Swapping side chains in a minibinder against speckle-type POZ protein-like

The starting design is a 92-residue helical minibinder that rests mainly its third and fourth helices against rodent speckle-type POZ protein-like. The target sequence may represent just one domain of that protein.

Target: MLVQTQPKKKGELTRTQGSKKNRVEISDMDPEVFKEMIYFMYTGKAPNLGIMATELLEAATRFGLERLKLMCENHLCSNLSVENAVEILILADLHSAHQLKTRTLDFINFHVSDILETSEWKAMVVSHPHLVAEAYHSLVSMQCAFMVPPCKRVRLS

Starting design: GMSYAEQLRQIRREIVEARDNGEEFDLRAARRRVIDTVRRYVADRRGGEDSADVWDELIYVLIAIVEYNENADDLDEEEKEEFAEELVELLQ

Co-folded model of the target and the binder:
Amino acid sequence: MLVQTQPKKKGELTRTQGSKKNRVEISDMDPEVFKEMIYFMYTGKAPNLGIMATELLEAATRFGLERLKLMCENHLCSNLSVENAVEILILADLHSAHQLKTRTLDFINFHVSDILETSEWKAMVVSHPHLVAEAYHSLVSMQCAFMVPPCKRVRLS
Amino acid sequence: GMSYAEQLRQIRREIVEARDNGEEFDLRAARRRVIDTVRRYVADRRGGEDSADVWDELIYVLIAIVEYNENADDLDEEEKEEFAEELVELLQ
């Protein structure tokens, strides 16, 4: 929900609530996400990734932390469902999460009859017609291959 | 008069230049400088500097330290964990 503001609020990065400056503001990034990213950089581990995968994916993309980005993509892929697939496709496109995007397109096409009926899909036809076109291309390619396995977690070494 | 973001950027440039020139670089001193800069920034939170710039440069200098250490192997695993924990504590 964006009731708390837009994800990238440059005005808010400079606006701060002057009378409420009780701690260091970490711009548009949740302090817990920032701490998790620091911990990952020096230990190679992200133990709280499961509760912040979306936000951490955004952070990893912004700073070029490719292994962390892939870890987030794997988590989101493992949690794909008919109810969230369109949202995750849009998220993957926004952050250029190519592996997640490919897996989500495959998931959508495997479950196409259910996903086409969702309100999220119908909204995406209006908001992101290019993703609808990509899904169509993926569907045509999948039918030429006749079988697409269910989405699977990408193994990280 | 350098801003905190500029101070962090300068540390990053020194690390990158040392790597590019094949020169030895005191990574432990750089770690100290980063901690000291962040500590001063946190203490001076009324200074008006855009926090997004400081945090962006902090991440970039941390990346530079990690990348340098991958080749030089100067910081062991315990030292890396201590550095991360010290930074996280300052951000509390």

The interface is largely hydrophobic. Binder Trp55, Leu58, Ile59 and Leu91 gather around target Phe34, while binder Leu62, Val66, Lys80, Phe83 and Ala84 surround target Tyr42. Binder Tyr60 lies against target Phe63, and binder Asp56 forms a salt bridge with target Arg62.

All structures and binding outcomes here are computed predictions, and none has been measured. Each round makes one or more swaps in the best binder so far, called the reference.

1. Should Ile63Ala be avoided? Result: Yes, predicted binding drops. Ile63 sits against target Met41 and Leu65, and with alanine the binder has no reliable modelled placement. A lone methyl group is probably too short to cover this greasy patch.

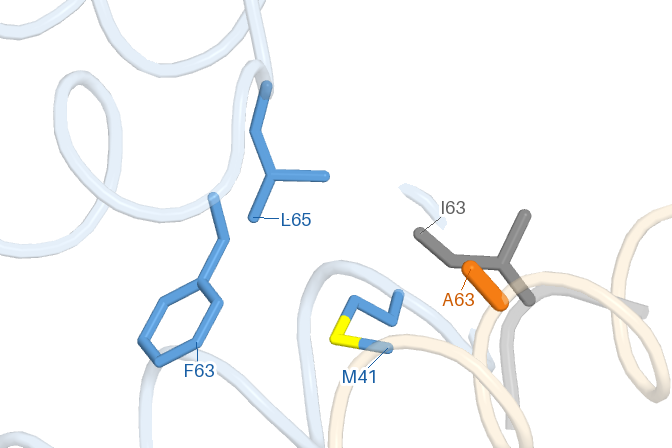
Ile63Ala, with the old side chain in gray, the new one in orange, and target Met41, Phe63 and Leu65 in blue. Dashes in these pictures mark polar contacts in a single prediction; the text goes by what most predictions agree on, which may be fewer bonds.

2. What is the predicted effect of Val42Tyr with Phe83Ile on binding? Result: Negative. Binder Val42 touches target Val24, and binder Phe83 meets target Tyr42. The variant cannot be placed with confidence, so crowding by the new tyrosine and loss of the phenylalanine ring both remain possible causes.

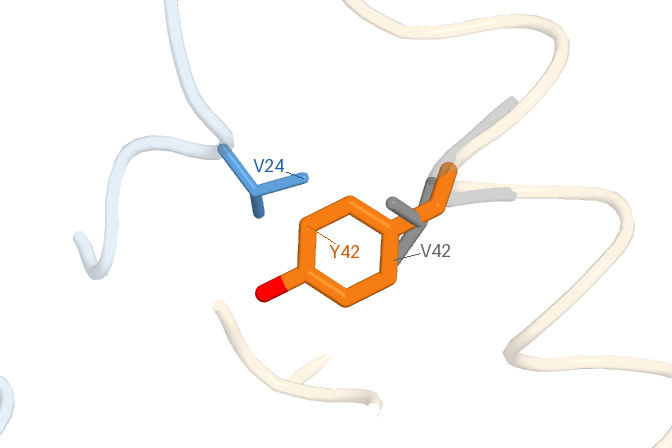
Val42Tyr beside target Val24, with the variant laid onto the earlier pose.

3. Do Trp55Ser, Leu58Val, Lys80Leu and Gln92Met leave predicted binding better or worse? Result: Worse. In the reference, Trp55 covers target Val24, Ile26 and Phe34 and hydrogen-bonds to the backbone of target Glu25. Leu58 meets target Phe34, Lys80 meets target Tyr42, and Gln92 only grazes the surface. No dependable pose emerges for the variant. Losing the broad tryptophan ring is a plausible cause, though it is not tested alone.

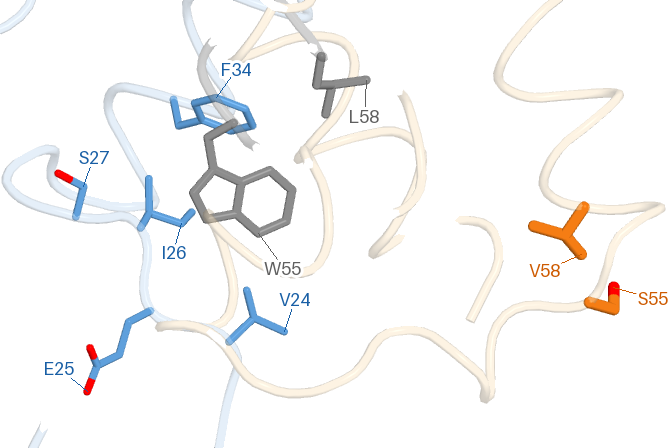
Trp55Ser and Leu58Val laid onto the earlier pose, near target Val24, Glu25, Ile26 and Phe34.

4. True or false: Val42Leu with Leu91Ile is expected to favor binding? Result: True, and both swaps enter the reference. Binder position 42 gives up target Val24, while Ile91 keeps leucine's contact with target Phe34. Elsewhere, binder Leu87 gains target Ile38, as binder Arg45 and Ile59 lose target Arg23 and Met41, respectively. The fourth helix may be better seated, but neither swap can claim the credit alone.

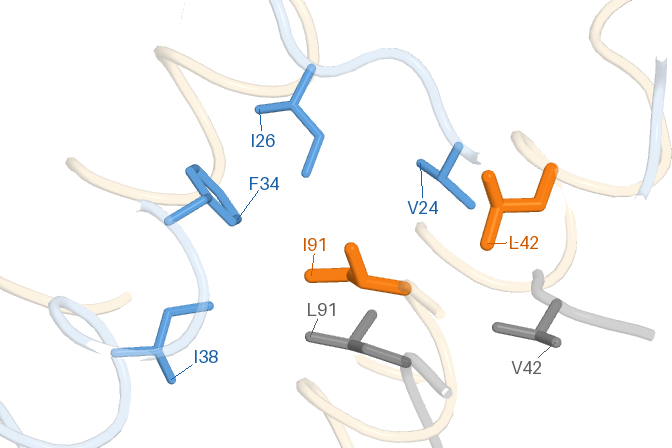
Leu91Ile and Val42Leu with target Val24, Ile26, Phe34 and Ile38.

5. Should Leu62Met with Gln92Trp be avoided? Result: Yes, modelled binding falls. Met62 keeps leucine's contacts with target Ile38, Met41 and Tyr42. Trp92 reaches target Ile26, Pro31 and Phe34, where glutamine only brushes target Lys35. The pose shifts, adding contacts to target Met41 but parting binder Trp55 from target Phe34 and binder Leu87 from target Ile38. The new ring may displace more useful packing.

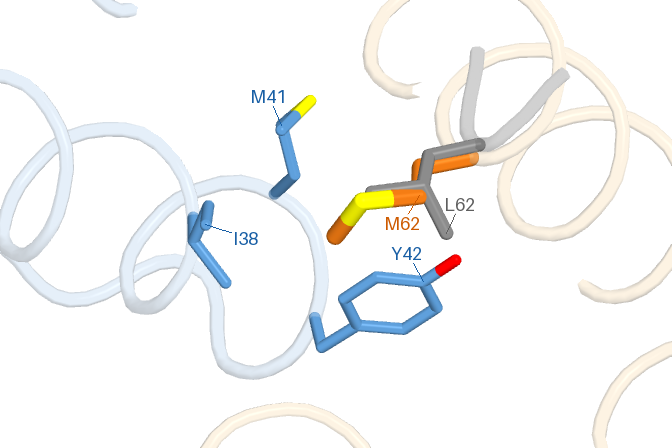
Leu62Met with target Ile38, Met41 and Tyr42.

6. What does Ile91Ala do to predicted binding? Result: The effect is strongly negative. Alanine still touches target Phe34, as isoleucine does, but the binder moves. A much smaller side chain probably buries less of that ring, even though the contact survives.

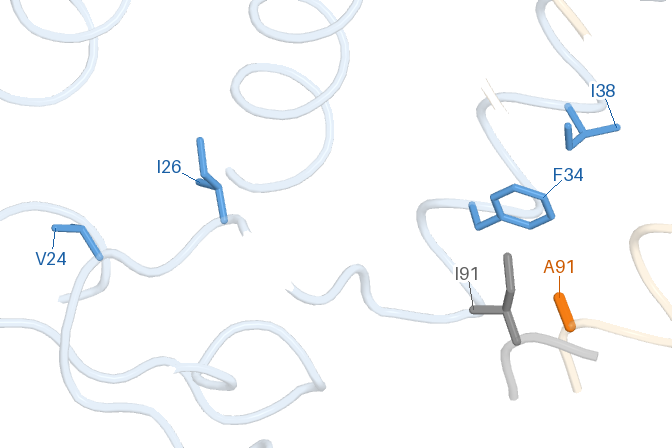
Ile91Ala with target Val24, Ile26, Phe34 and Ile38.

7. Is computed binding better or worse with Ile59Ala? Result: Better, and the swap is carried forward. Alanine keeps target Phe34 and Phe63 but lets go of target Met37. The binder resettles, bringing its Ile63 back against target Met41. Less bulk here may let the third helix fit more comfortably.

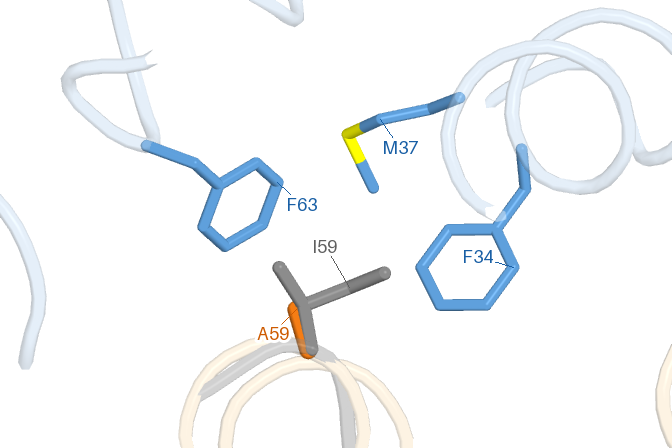
Ile59Ala with target Phe34, Met37 and Phe63, the old binder laid onto the new pose.

8. True or false: Ile65Leu with Glu67Phe would favor binding? Result: False; predicted binding is far worse. Position 65 only skims target Tyr42 either way, and position 67 has no lasting target contact in either form. The pose changes, breaking binder Leu62's backbone hydrogen bond to target Tyr42 and binder Ile63's contact with target Met41, so the harm appears indirect.

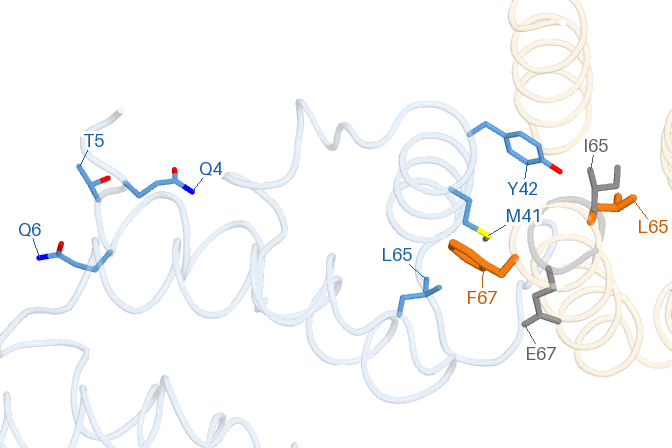
Glu67Phe and Ile65Leu with target Gln4, Thr5, Gln6, Met41, Tyr42 and Leu65.

9. Should Arg31Asp be avoided? Result: No, it boosts predicted binding and joins the reference. Arginine has no steady partner on the target, whereas aspartate touches and hydrogen-bonds to target Tyr42. Its short carboxylate is a natural acceptor for a tyrosine hydroxyl. In the shifted pose, binder Glu81 hydrogen-bonds to target Tyr39 and binder Val88 meets target Ile38. Together these gains seem to outweigh losing binder Leu62's backbone bond to target Tyr42.

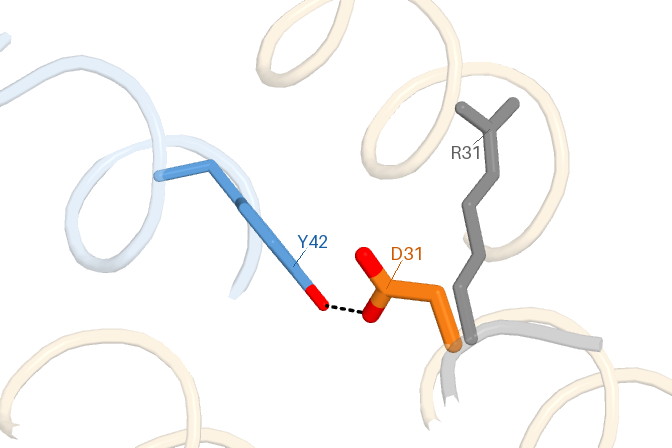
Arg31Asp with target Tyr42, the old binder laid onto the new pose.

10. What is the predicted effect of Glu81Val on binding? Result: Neutral, so the reference keeps glutamate. Valine gives up the hydrogen bond to target Tyr39 and only grazes target Thr43. That bond may be worth little, perhaps because water competes for it.

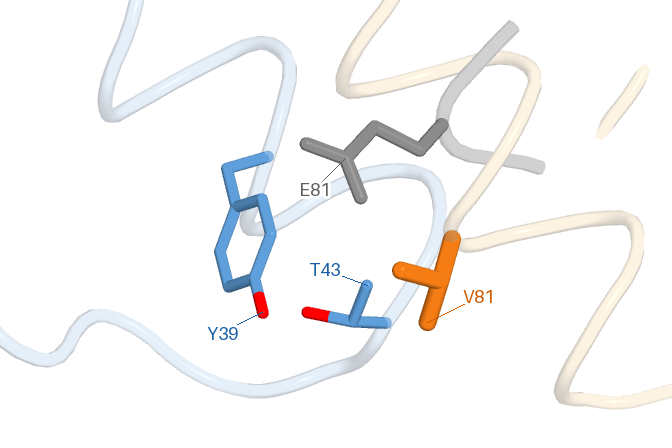
Glu81Val with target Tyr39 and Thr43.

11. Does Lys80Gln leave modelled binding better or worse? Result: Worse. Both side chains lie against target Tyr42, although the pose shifts. Lysine's long, positively charged side chain may suit an aromatic ring better, but the contacts alone do not explain the difference.

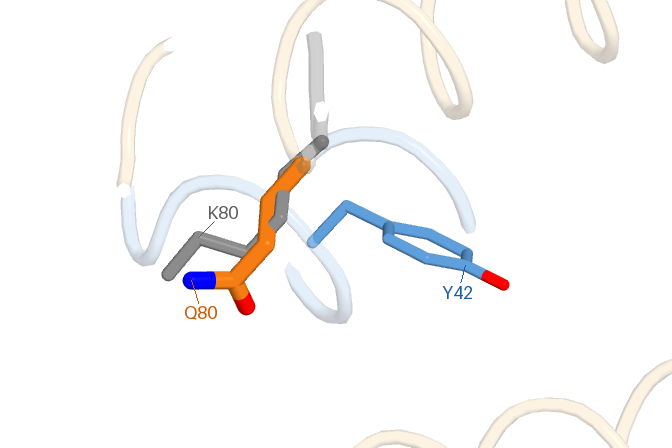
Lys80Gln beside target Tyr42.

12. True or false: Leu42Ala would favor binding? Result: False; predicted binding is about the same, and leucine stays. The binder moves, but neither side chain holds a steady contact with the target, which suggests that leucine's bulk is dispensable here.

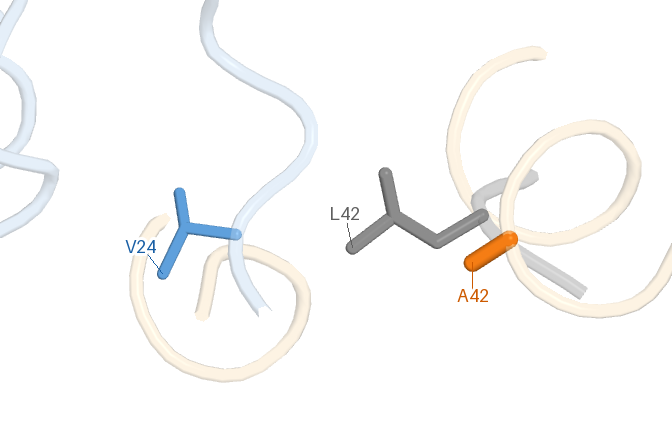
Leu42Ala with target Val24.

13. Should Trp55Leu with Tyr60Arg be avoided? Result: Yes, binding is expected to weaken. Leu55 retains target Phe34 but loses tryptophan's reach to target Ile26. Arg60 still meets target Phe63, and binder Leu87 gains target Tyr42. Both swaps remove a ring from beside a target phenylalanine, so either could be responsible.

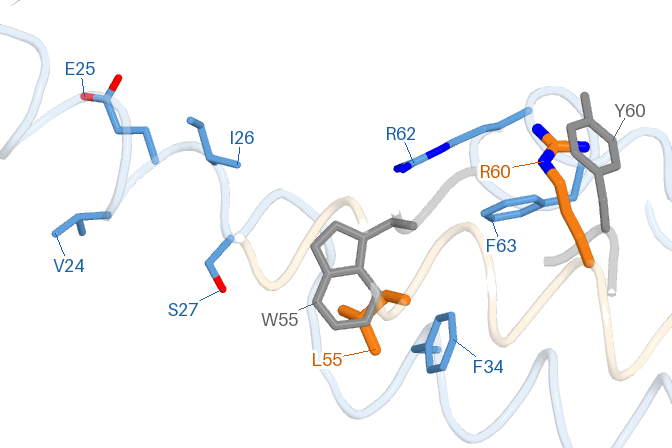
Trp55Leu and Tyr60Arg with target Ile26, Phe34, Arg62 and Phe63.

14. What is the combined effect of Glu24Asp, Asp53Glu, Ala59Ile and Lys80Arg on predicted binding? Result: Negative. Binder positions 24 and 53 make no steady target contact before or after. Ile59 adds target Met37 and Met41, and Arg80 adds a hydrogen bond to target Tyr42's backbone. However, the pose shifts, and binder Ile63 and Val66 lose target Met41 and Tyr42, respectively. This fits the preference for a small residue at 59 in round 7, without isolating it.

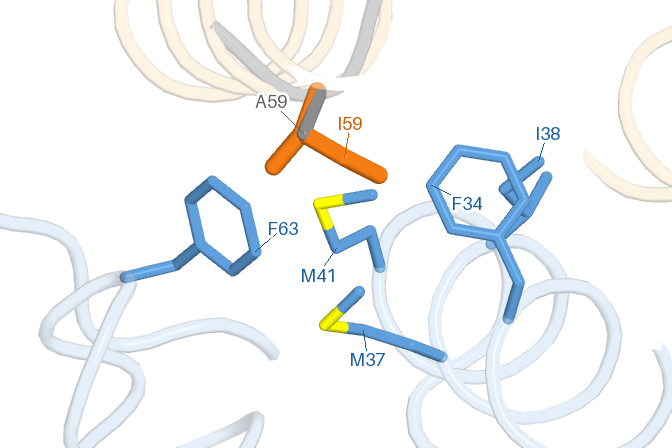
Ala59Ile with target Phe34, Met37, Met41 and Phe63, the old binder laid onto the new pose.

15. Is binding better or worse with Ile65Leu alone? Result: Neither; the predictions are about equal, and isoleucine stays. Its faint touch on target Tyr42 disappears, as does binder Val66's contact with that ring. This points toward Glu67Phe, or the pairing, as the problem in round 8, although the reference has changed since then.

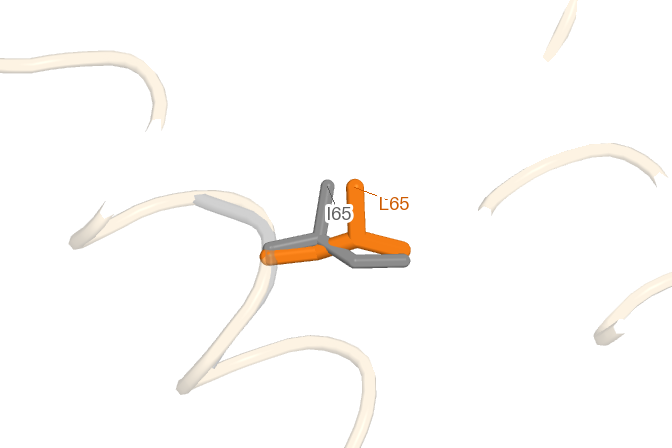
Ile65Leu, the old binder laid onto the new pose, with no target residue close enough to draw.

16. True or false: Ile91Phe would favor binding? Result: False; it is predicted to disfavor binding. Phenylalanine keeps target Phe34 and Lys35 and adds target Ile38, so lost contacts do not explain the outcome. Since alanine also fares worse, this site probably prefers a medium-sized hydrophobic side chain.

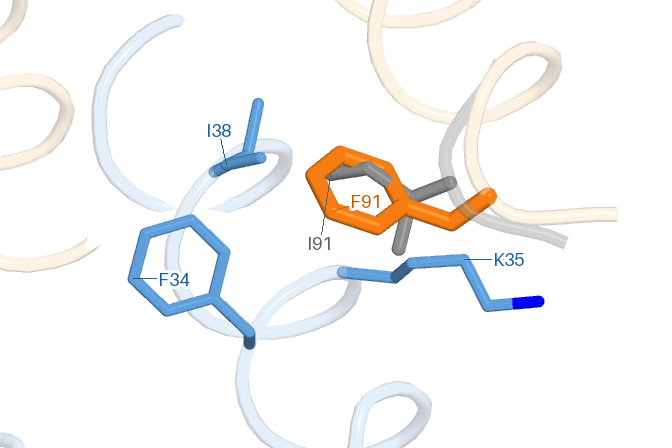
Ile91Phe with target Phe34, Lys35 and Ile38, the old binder laid onto the new pose.

17. Should the combination of Leu42Phe, Tyr60Phe, Leu62Tyr and Ile91Trp be avoided? Result: Yes, predicted binding drops sharply. Binder position 42 still lacks a steady contact, and Phe60 keeps target Phe63. Tyr62 loses target Met41, while Trp91 trades target Lys35 for Pro31. The binder shifts, losing its hydrogen bonds to target Tyr39 and Tyr42 and its Trp55 contact with target Ile26. Oversized rings at 62 and 91 are plausible but unproven causes.

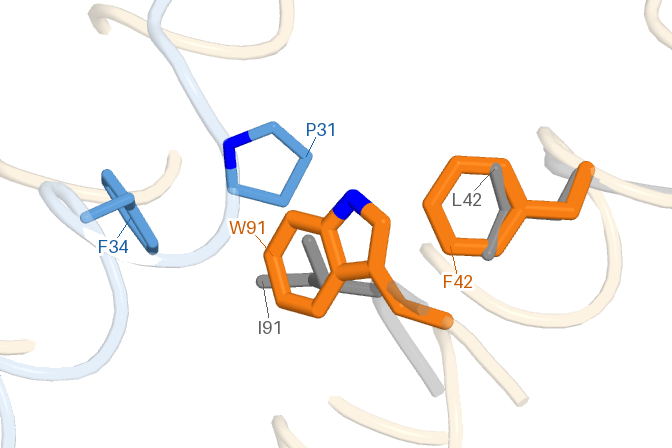
Ile91Trp and Leu42Phe with target Pro31 and Phe34, the old binder laid onto the new pose.

18. What effect do Ile11Leu, Ile15Val, Thr37Ile and Ala84Val have on predicted binding? Result: Positive, and all are kept. Val84 holds alanine's contacts with target Tyr39 and Tyr42 and also reaches target Ile38, while binder Leu62 loses target Met41. The other swapped positions have no steady target contact in either form. Valine may fill a small gap, but changes within the binder could also contribute.

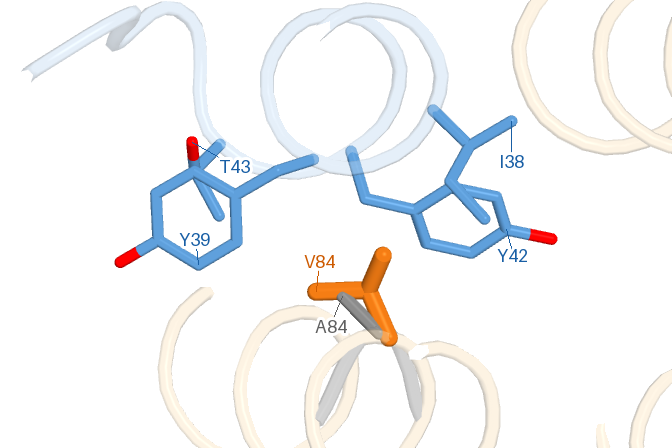
Ala84Val with target Ile38, Tyr39, Tyr42 and Thr43, the old binder laid onto the new pose.

The best design overall comes from round 18 and is predicted to bind far better than the start, with a confidently modelled interface. It carries Ile11Leu, Ile15Val, Arg31Asp, Thr37Ile, Val42Leu, Ile59Ala, Ala84Val and Leu91Ile.

Final design: GMSYAEQLRQLRREVVEARDNGEEFDLRAADRRVIDIVRRYLADRRGGEDSADVWDELAYVLIAIVEYNENADDLDEEEKEEFVEELVELIQ

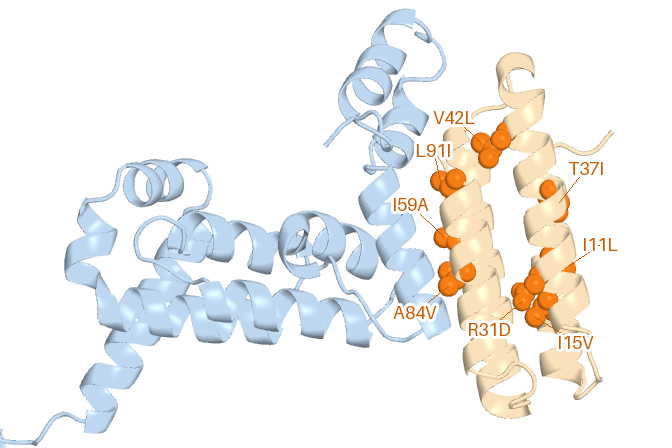
The final complex, with the target in pale blue, the binder in pale orange and side chains that differ from the start as orange spheres.

What does this target want from a binder? The predictions favor closely fitted hydrophobic cover for target Phe34, Ile38, Met41 and Tyr42. Around target Phe34, that means a broad ring at binder position 55, leucine at 58, a small alanine at 59 and a medium-sized aliphatic residue at 91. Binder Leu62, Val84, Leu87 and Val88 cover target Ile38, and binder Ile63 supplies the length to reach target Met41 and Leu65.

At target Tyr42, the predictions favor a short hydrogen-bond acceptor at binder position 31 and lysine over glutamine at 80, alongside binder Val66 and Phe83. Binder Tyr60 and Asp56 keep their original partners, target Phe63 and Arg62, though neither is tested alone. Binder positions 42, 65 and 81 tolerate the single swaps tried.

The predictions argue against alanine at binder positions 63 or 91, an aromatic ring at 91 and isoleucine's bulk at 59. Less certainly, because the swaps come in groups, they also discourage shrinking binder Trp55 or adding large rings at 62, 67 or 92.